The starting design was a 120-residue nanobody modelled against bacterial dihydrofolate reductase, the enzyme that reduces dihydrofolate to tetrahydrofolate.

Target sequence: MIISLIAALAVDRVIGMENAMPWHLSADLAWFKRNTLDKPVIMGRRTFESIGKPLPGRHNIVLSSHPGVNDDVTWVSTPAQALAAAGAVAEVMVIGGGKVYETFLPQAGRLYLTHIDAEVDGDTWFPDYEPDEWQSTFSAFHDADEKNTHSYCFEVLERRG

Starting nanobody: QVQLVESGGGMVQPGGSLRLSCAASGFTSGSIKDSWVRRAPGKGPEWVSSIIGRGGITLYADSVKGRFTISRDNAKNTLYLQMNSLKPEDTALYYCAKLSIDDKDFTYDWGQGTQVTVSS

Co-folded model of the target and the binder:
């Protein structure tokens, strides 16, 4: 099983939920769906509450010390319980927030990053990862267009040996 | 399926005001964020304003703070943008956009836009 992180980063690795960010990126939603569909997803409680409902077509695992009331998600209190709940799968996707990224980054084998050319005043950052530990295996730059308010670059990073 | 139709654009002199409307049709459970985005001639899109949740938090681009007010009438399923103290640089095609989550995934729905022209 590979543990993967997927995140959208503003300048200086600032992160936040799409509904609170000053952009609209239809391409990033498509990228997120394409890379998470039919996989278990692990998120923090704040991330789940920001989305407002379970992501369809994915096993939603919510990491929180206070179990919630939504029967359509799996509530877990530890990272080990989250991985056990994911089960026997090829890839599990960590979708945020910042604390959850920090927790899983040491074990992650792959990063799916969207680098957005936006300066955002934020209080949450994607963990600082060492470039020498990661190899970029996919990179695709796109300008803003009628459906995407900012330029962005998709990147996939694989952990080196 | 959601359809969005903007209205209320037109020509106005600098310092004038306009009120844009965006009527949504179709059932929209799971609505997360409603937004105004504008596209000036020869330029890319610029996010203008958003309203989050049921009449919740409003957000504005620095270029429009203090001059524009976003609001929503949930009973009429209509989004508004009150634009005051208009400047020539506000000239653009204004779109409404809706971020939702349905039984399939996150979706963005966009209107066709309404033209705002600010000139003497």
């Amino acid at each position: 099983m590979i543990i993967s992180l997927i995140a959208a980063l503003a300048v200086d690795r600032v992160i936040g939920m799409e509904n609170a960010m000053p952009w609209h990126l239809s391409a990033d939603l498509a990228w997120f769906k394409r890379n998470t569909l039919d996989k278990p997803v692990i998120m923090g409680r704040r991330t789940f509450e920001s989305i407002g409902k379970p992501l369809p077509g994915r096993h939603n695992i919510v990491l929180s010390s206070h179990p919630g009331v939504n029967d359509d998600v799996t509530w877990v209190s530890t990272p080990a319980q989250a991985l056990a709940a994911a089960g026997a799968v090829a890839e599990v996707m960590v979708i945020g927030g910042g604390k959850v990224y920090e927790t899983f980054l040491p074990q992650a084998g792959r990063l799916y990053l969207t680098h957005i050319d936006a300066e955002v005043d934020g209080d949450t950052w994607f963990p600082d990862y060492e470039p020498d530990e990661w190899q970029s295996t996919f990179s695709a730059f796109h300008d803003a267009d009628e459906k995407n308010t900012h330029s962005y670059c998709f990147e996939v990073l694989e952990r080196r040996g | 399926q959601v359809q969005l139709v903007e209205s209320g654009g037109g020509m106005v002199q600098p310092g004038g005001s306009l009120r844009l409307s965006c009527a949504a049709s179709g059932f929209t459970s799971g609505s997360i964020k409603d937004s105004w985005v504008r596209r000036a001639p020869g330029k890319g899109p610029e996010w203008v304003s958003s309203i989050i949740g049921r009449g919740g938090i409003t957000l504005y681009a620095d270029s429009v703070k203090g001059r524009f007010t976003i609001s929503r009438d949930n009973a009429k399923n209509t989004l508004y943008l009150q634009m005051n103290s208009l400047k020539p640089e506000d000239t653009a095609l204004y779109y409404c956009a809706k971020l939702s989550i349905d039984d399939k995934d996150f979706t963005y729905d966009w209107g066709q836009g309404t033209q705002v022209t600010v000139s003497s």

Residues are numbered sequentially along each chain, with no antibody numbering scheme. All structures and effects on binding were computational predictions, and none was measured.

The nanobody laid its CDR3 across a hydrophobic patch, with F106 against target L29, F32, I51 and L55. Nearby, binder D103 and D105 formed salt bridges with target K53 and R58, respectively. CDR1 met the target loop running from E18 to H24, while framework residues V37, P45 and W110 reached a second target loop, between A144 and T149. Each mutant was compared with its parent, the best design at that point.

With I32->P in CDR1, the nanobody was predicted to bind more loosely. I32 had rested against target N19, but the mutant could not be placed with confidence, so its contacts offered no explanation. Proline restricts the backbone and may have distorted the loop.

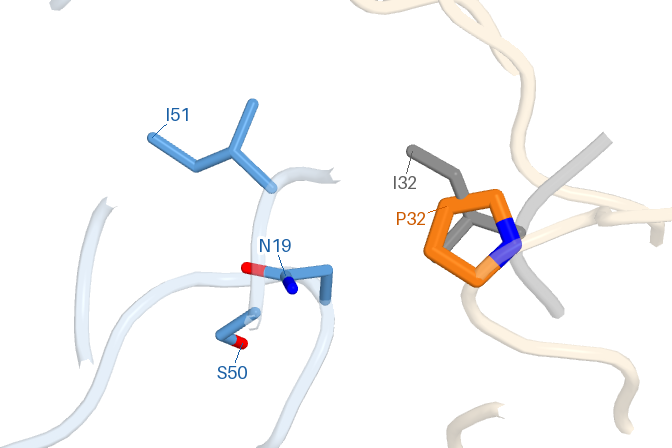
I32->P is shown near target N19, S50 and I51, with the old side chain gray, the new one orange and target residues blue. In every panel, a dashed line is a polar contact in that particular model; the text follows the consensus of the predictions, so the two can differ.

When K33->N was introduced into CDR1, predicted binding held about steady. The lysine had hydrogen-bonded to the backbone of target E18 and M21, whereas the shorter asparagine only grazed M21 and H24. A new contact between binder P45 and target E146 may have offset the loss. The parent was retained.

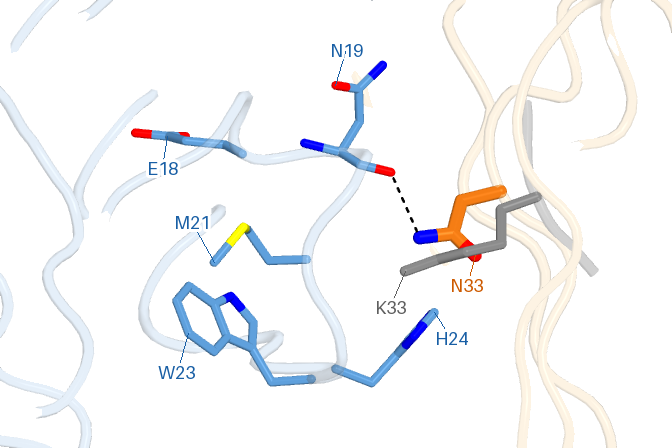
Binder K33->N is shown with target E18, N19, M21, W23 and H24.

After I32->Q + L99->R, the computed affinity was much lower. In the parent, I32 touched target N19, and L99 in CDR3 lay at the fringe of target E18, N19 and L29. The mutant gave no reliable binding geometry, and the loss could not be assigned to either substitution.

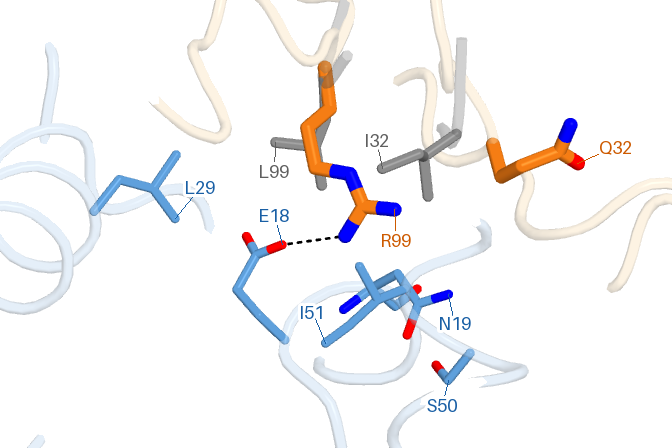
I32->Q + L99->R is shown with target E18, N19, L29, S50 and I51.

Carrying Y108->Q in CDR3, the nanobody was greatly improved in predicted binding. The tyrosine had hydrogen-bonded to target E18 and spread across H24, L25, S26 and L29. Glutamine instead hydrogen-bonded to H24 and stayed against S26. Binder W110 gained a hydrogen bond to target S26, and binder S35 and I52 settled against target H24 and N19, although I101 drew away from target L55 and P56. The smaller amide probably allowed a closer fit around these polar residues. This mutant became the parent.

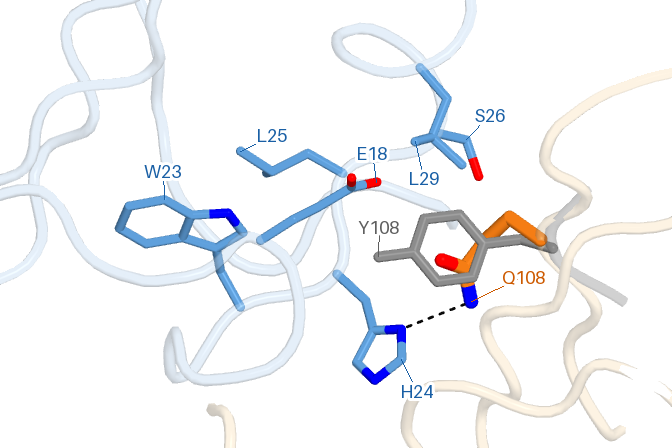
Y108->Q is shown with target E18, W23, H24, L25, S26 and L29.

With I52->H in CDR2, the nanobody was expected to bind much like its parent. Histidine kept the contact with target N19 and gave up A20, while the backbone of binder D102 gained a hydrogen bond to target K53. The exchange appeared roughly even and was not carried forward.

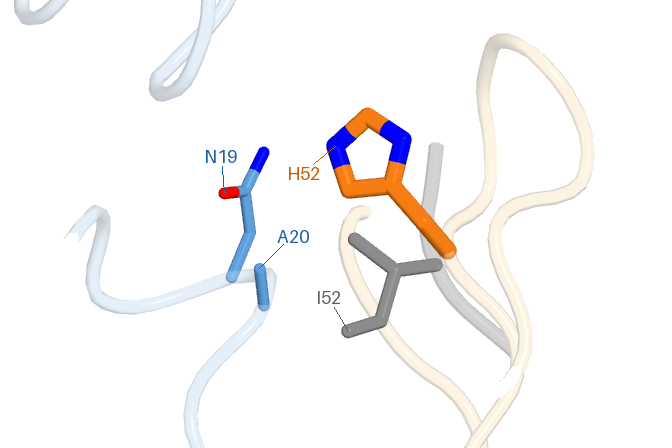
I52->H is shown beside target N19 and A20.

When I32->P + F106->L was introduced, predicted binding declined sharply. Binder residue 32 moved from target N19 to I51. Leucine at 106 lost target I51, kept L29, F32 and L55, and made a backbone hydrogen bond to target K33. The earlier result with I32->P cast suspicion on the proline, but this pair alone could not separate the two effects.

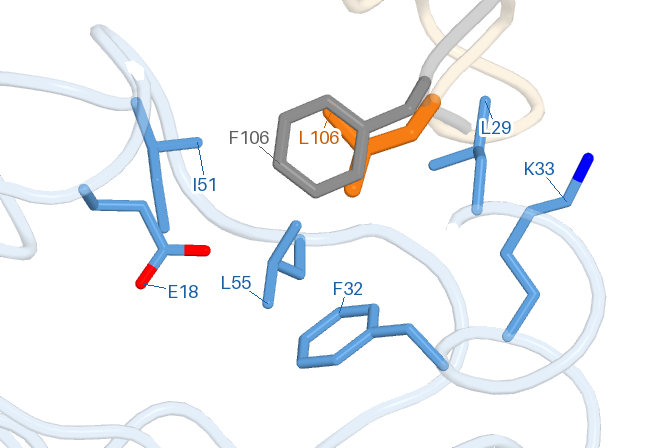
F106->L, from the double mutant, is shown with target E18, L29, F32, K33, I51 and L55.

After I101->W in CDR3, the modelled affinity was far lower. Isoleucine had touched only target K53 in this parent, and tryptophan extended to L55 and P56 as well. However, binder L99 lost target L29, and binder F106 lost target F32. The bulky ring may have won its own contacts by displacing its neighbors from the hydrophobic patch.

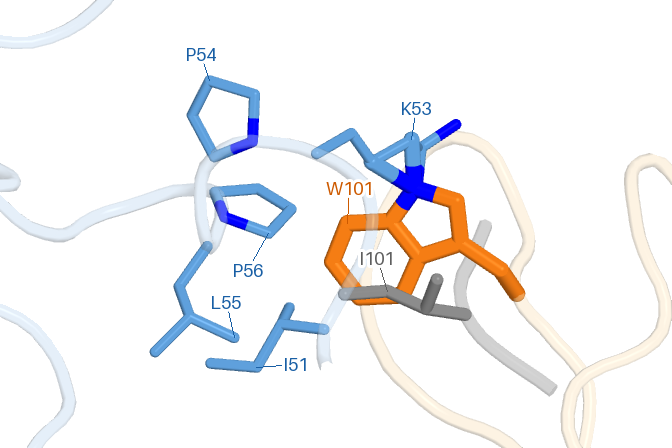
I101->W is shown with target I51, K53, P54, L55 and P56.

Carrying L99->T, the nanobody was severely impaired in predicted binding. Leucine had lain against target L29, and threonine replaced that contact with a hydrogen bond to H24. Binder K33 and W110 also lost contact with target H24 and T149, respectively, though other residues gained packing. A short polar side chain was apparently a poor exchange for a nonpolar one that could reach L29.

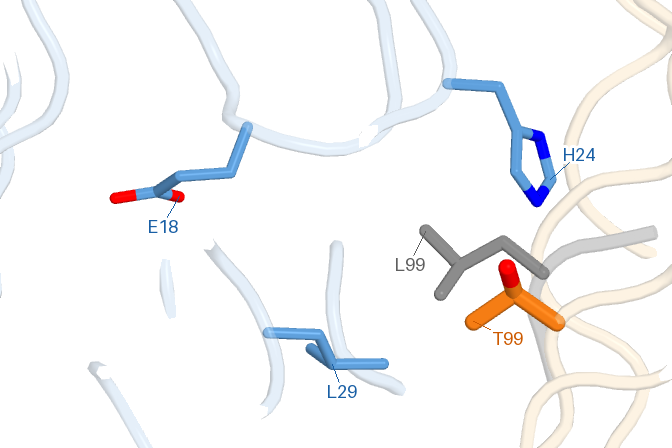
L99->T is shown with target E18, H24 and L29.

With K33->Q, the nanobody was predicted to bind far more loosely. In this parent the lysine hydrogen-bonded to the backbone of target M21 and W23 and leaned on N19 and H24. Glutamine kept only the bond to M21. Binder I32 and I52 also left target N19, and W110 lost its bond to target S26. This wider loosening may explain the contrast with asparagine, which had been tolerated in a different parent.

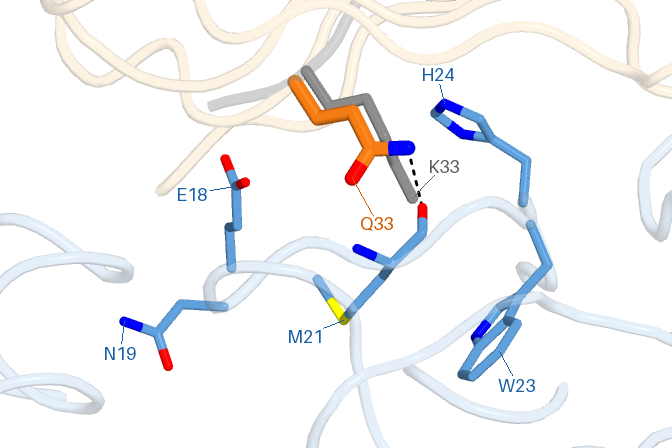
Binder K33->Q is shown with target E18, N19, M21, W23 and H24.

When F106->L was introduced alone, predicted binding improved. Leucine again gave up target I51, retained L29, F32 and L55, and made a backbone hydrogen bond to target K33. Binder I101 also regained target L55 and P56. A smaller hydrophobic side chain seemed to let CDR3 seat more closely. Since the same parent had been used for I32->P + F106->L, that earlier loss could now be traced to including the proline. The F106->L mutant became the parent.

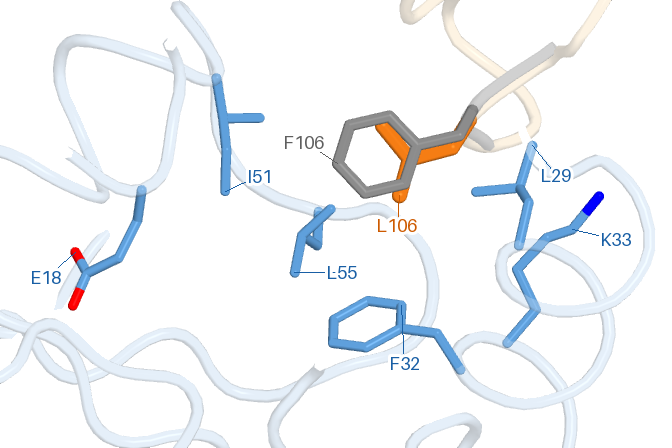
F106->L is shown with target E18, L29, F32, K33, I51 and L55.

After K33->I in the binder, the computed affinity was lower. Isoleucine rested against target M21 and H24, but its hydrocarbon side chain could not reproduce the lysine's hydrogen bonds to the backbone of M21 and W23. Exposed backbone carbonyls accept hydrogen bonds, and nonpolar contact probably served this loop less well.

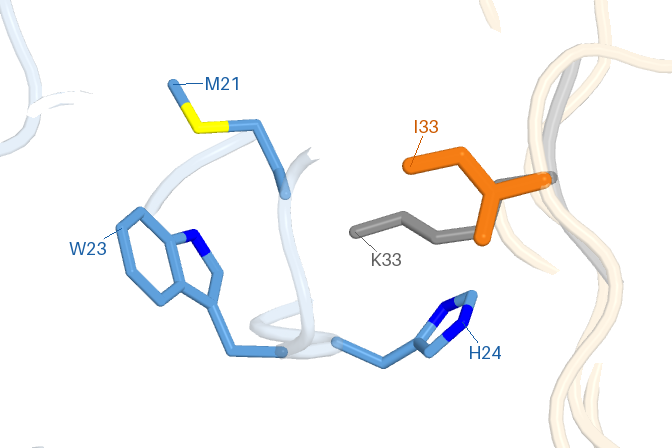
Binder K33->I is shown with target M21, W23 and H24.

Carrying I101->P, the nanobody was greatly impaired in modelled binding. Proline kept target K53 but no longer reached L55 or P56. Binder L106 also lost target F32, and Q108 lost its packing against target S26. Both tryptophan and proline at 101 had thus separated residue 106 from F32, suggesting that isoleucine helped to hold the rest of CDR3 in position.

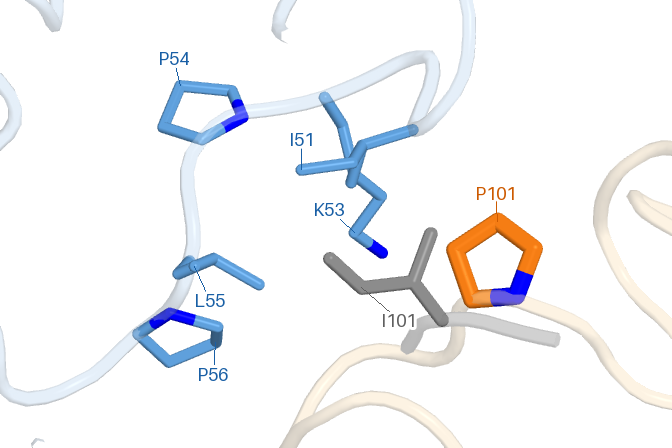
I101->P is shown with target I51, K53, P54, L55 and P56.

With D105->F in CDR3, the nanobody was expected to bind much more weakly. The aspartate had lain against target K33 and paired with the positive charge of R58. Phenylalanine cannot form that salt bridge, which was a plausible cause of the loss, although the mutant's placement was too uncertain to confirm it.

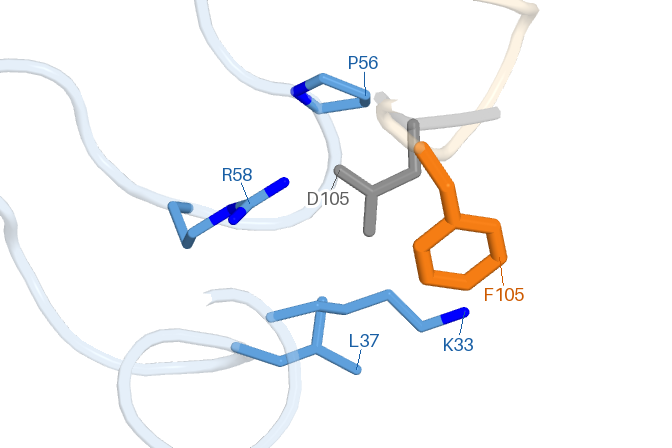
D105->F is shown with target K33, L37, P56 and R58.

When I52->N + L99->M was introduced, predicted binding improved. Asparagine kept target N19 and released A20, while the longer, flexible methionine preserved the contact with target L29 and extended to E18. Binder K33 gained a salt bridge with E18 and a hydrogen bond to its backbone, and binder W47 reached target W23. Closer engagement of this loop may have produced the gain, but neither substitution was tested alone. Both passed into the new parent.

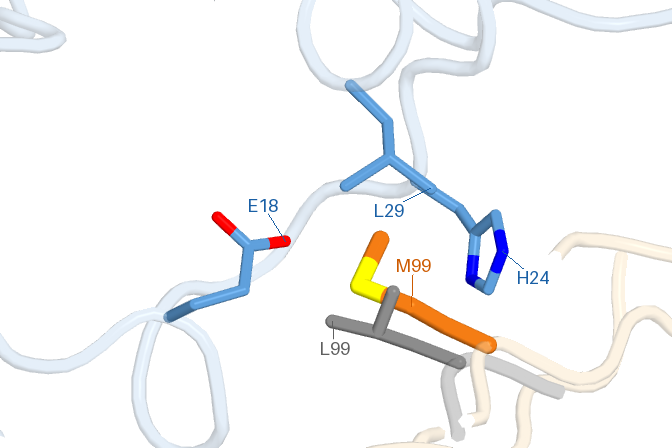
L99->M, from the double mutant, is shown with target E18, H24 and L29.

After A97->R at the base of CDR3, the computed affinity was much lower. Like alanine, arginine touched target H24, and it added a hydrogen bond to the backbone of E146. Yet binder W110 and Q108 lost packing against target H24 and S26, respectively, and the salt bridge from D103 to target K53 broke. The long side chain probably crowded a site suited to a small one.

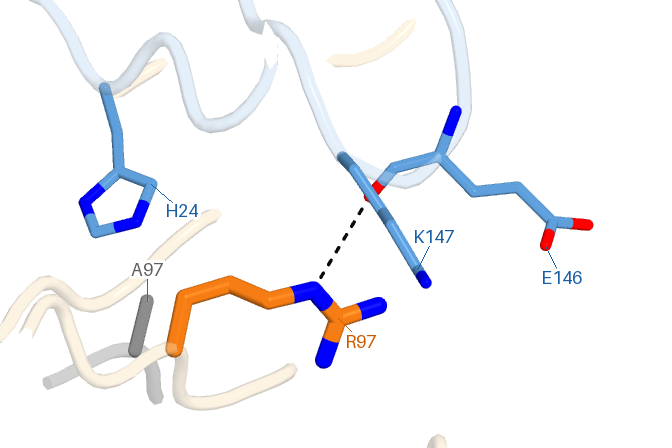
A97->R is shown with target H24, E146 and K147.

Carrying L59->V in CDR2, the nanobody was essentially unchanged in predicted binding. Valine retained target A20 but fell short of M21. Elsewhere, binder M99 gained target H24, and Y95 lost a hydrogen bond to the backbone of target E146. The extra reach of leucine seemed to matter little, and the parent was kept.

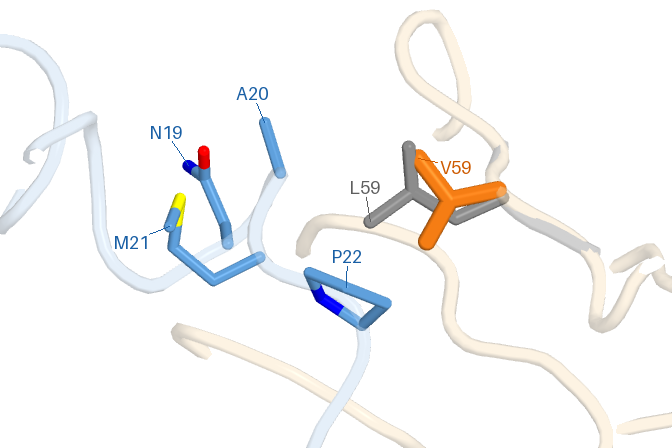
L59->V is shown with target N19, A20, M21 and P22.

With K98->S in CDR3, the nanobody was predicted to bind about as tightly as its parent. Lysine and serine each only brushed target H24, consistent with a minor role at the interface. Other contacts shifted without an evident net effect, and the substitution was not retained.

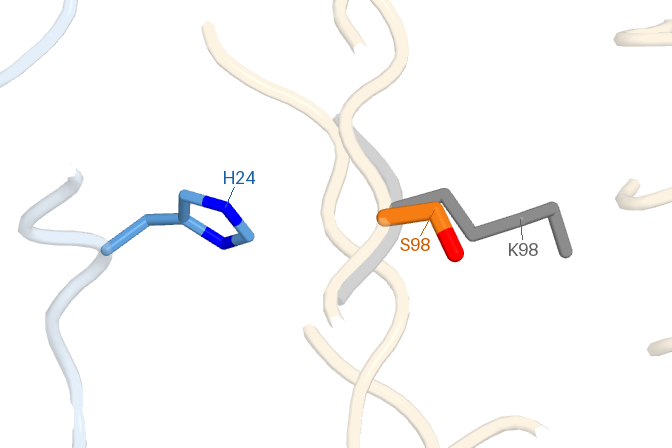
K98->S is shown beside target H24.

When K33->F was introduced into the binder, predicted binding declined. The ring lay against target A20, M21 and H24, but the salt bridge with E18 and the hydrogen bonds to the backbone of E18, M21 and W23 were gone. As with isoleucine, nonpolar packing apparently could not make up for the lysine's polar interactions.

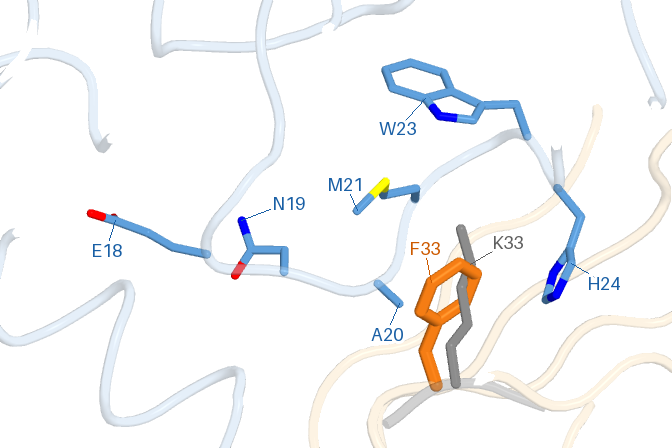
Binder K33->F is shown with target E18, N19, A20, M21, W23 and H24.

The best design overall carried I52->N + L99->M + F106->L + Y108->Q. It was predicted to bind far better than the starting nanobody, and its interface was modelled with confidence.

Final sequence: QVQLVESGGGMVQPGGSLRLSCAASGFTSGSIKDSWVRRAPGKGPEWVSSINGRGGITLYADSVKGRFTISRDNAKNTLYLQMNSLKPEDTALYYCAKMSIDDKDLTQDWGQGTQVTVSS

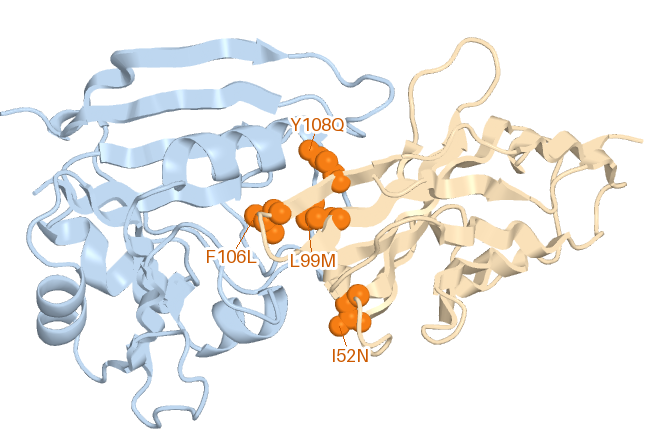
The whole final complex is shown with the target pale blue, the binder pale orange and the side chains that differ from the start as orange spheres.

Taken together, the predictions favored medium-sized nonpolar side chains over the target's hydrophobic patch. These were leucine at binder position 106 against target L29, F32 and L55, isoleucine at 101 against target K53, L55 and P56, and methionine or leucine at 99 against target L29. Beside that patch, the favored design kept aspartates at 103 and 105 opposite target K53 and R58, although only 105 was tested.

Along the target stretch from E18 to S26, the predictions favored polar partners: glutamine at binder position 108 near target H24 and S26, and lysine at binder position 33 to reach target E18 and the loop backbone. A small residue at 97 appeared to leave room for framework W110 against target H24. Binder positions 52, 59 and 98 tolerated the changes tried.

The predictions argued against proline at binder position 32 or 101, tryptophan at 101, arginine at 97, threonine at 99, phenylalanine at 105, and glutamine or a hydrophobic residue at 33. They also warned against larger side chains that gained contacts of their own while their neighbors lost hold of the target.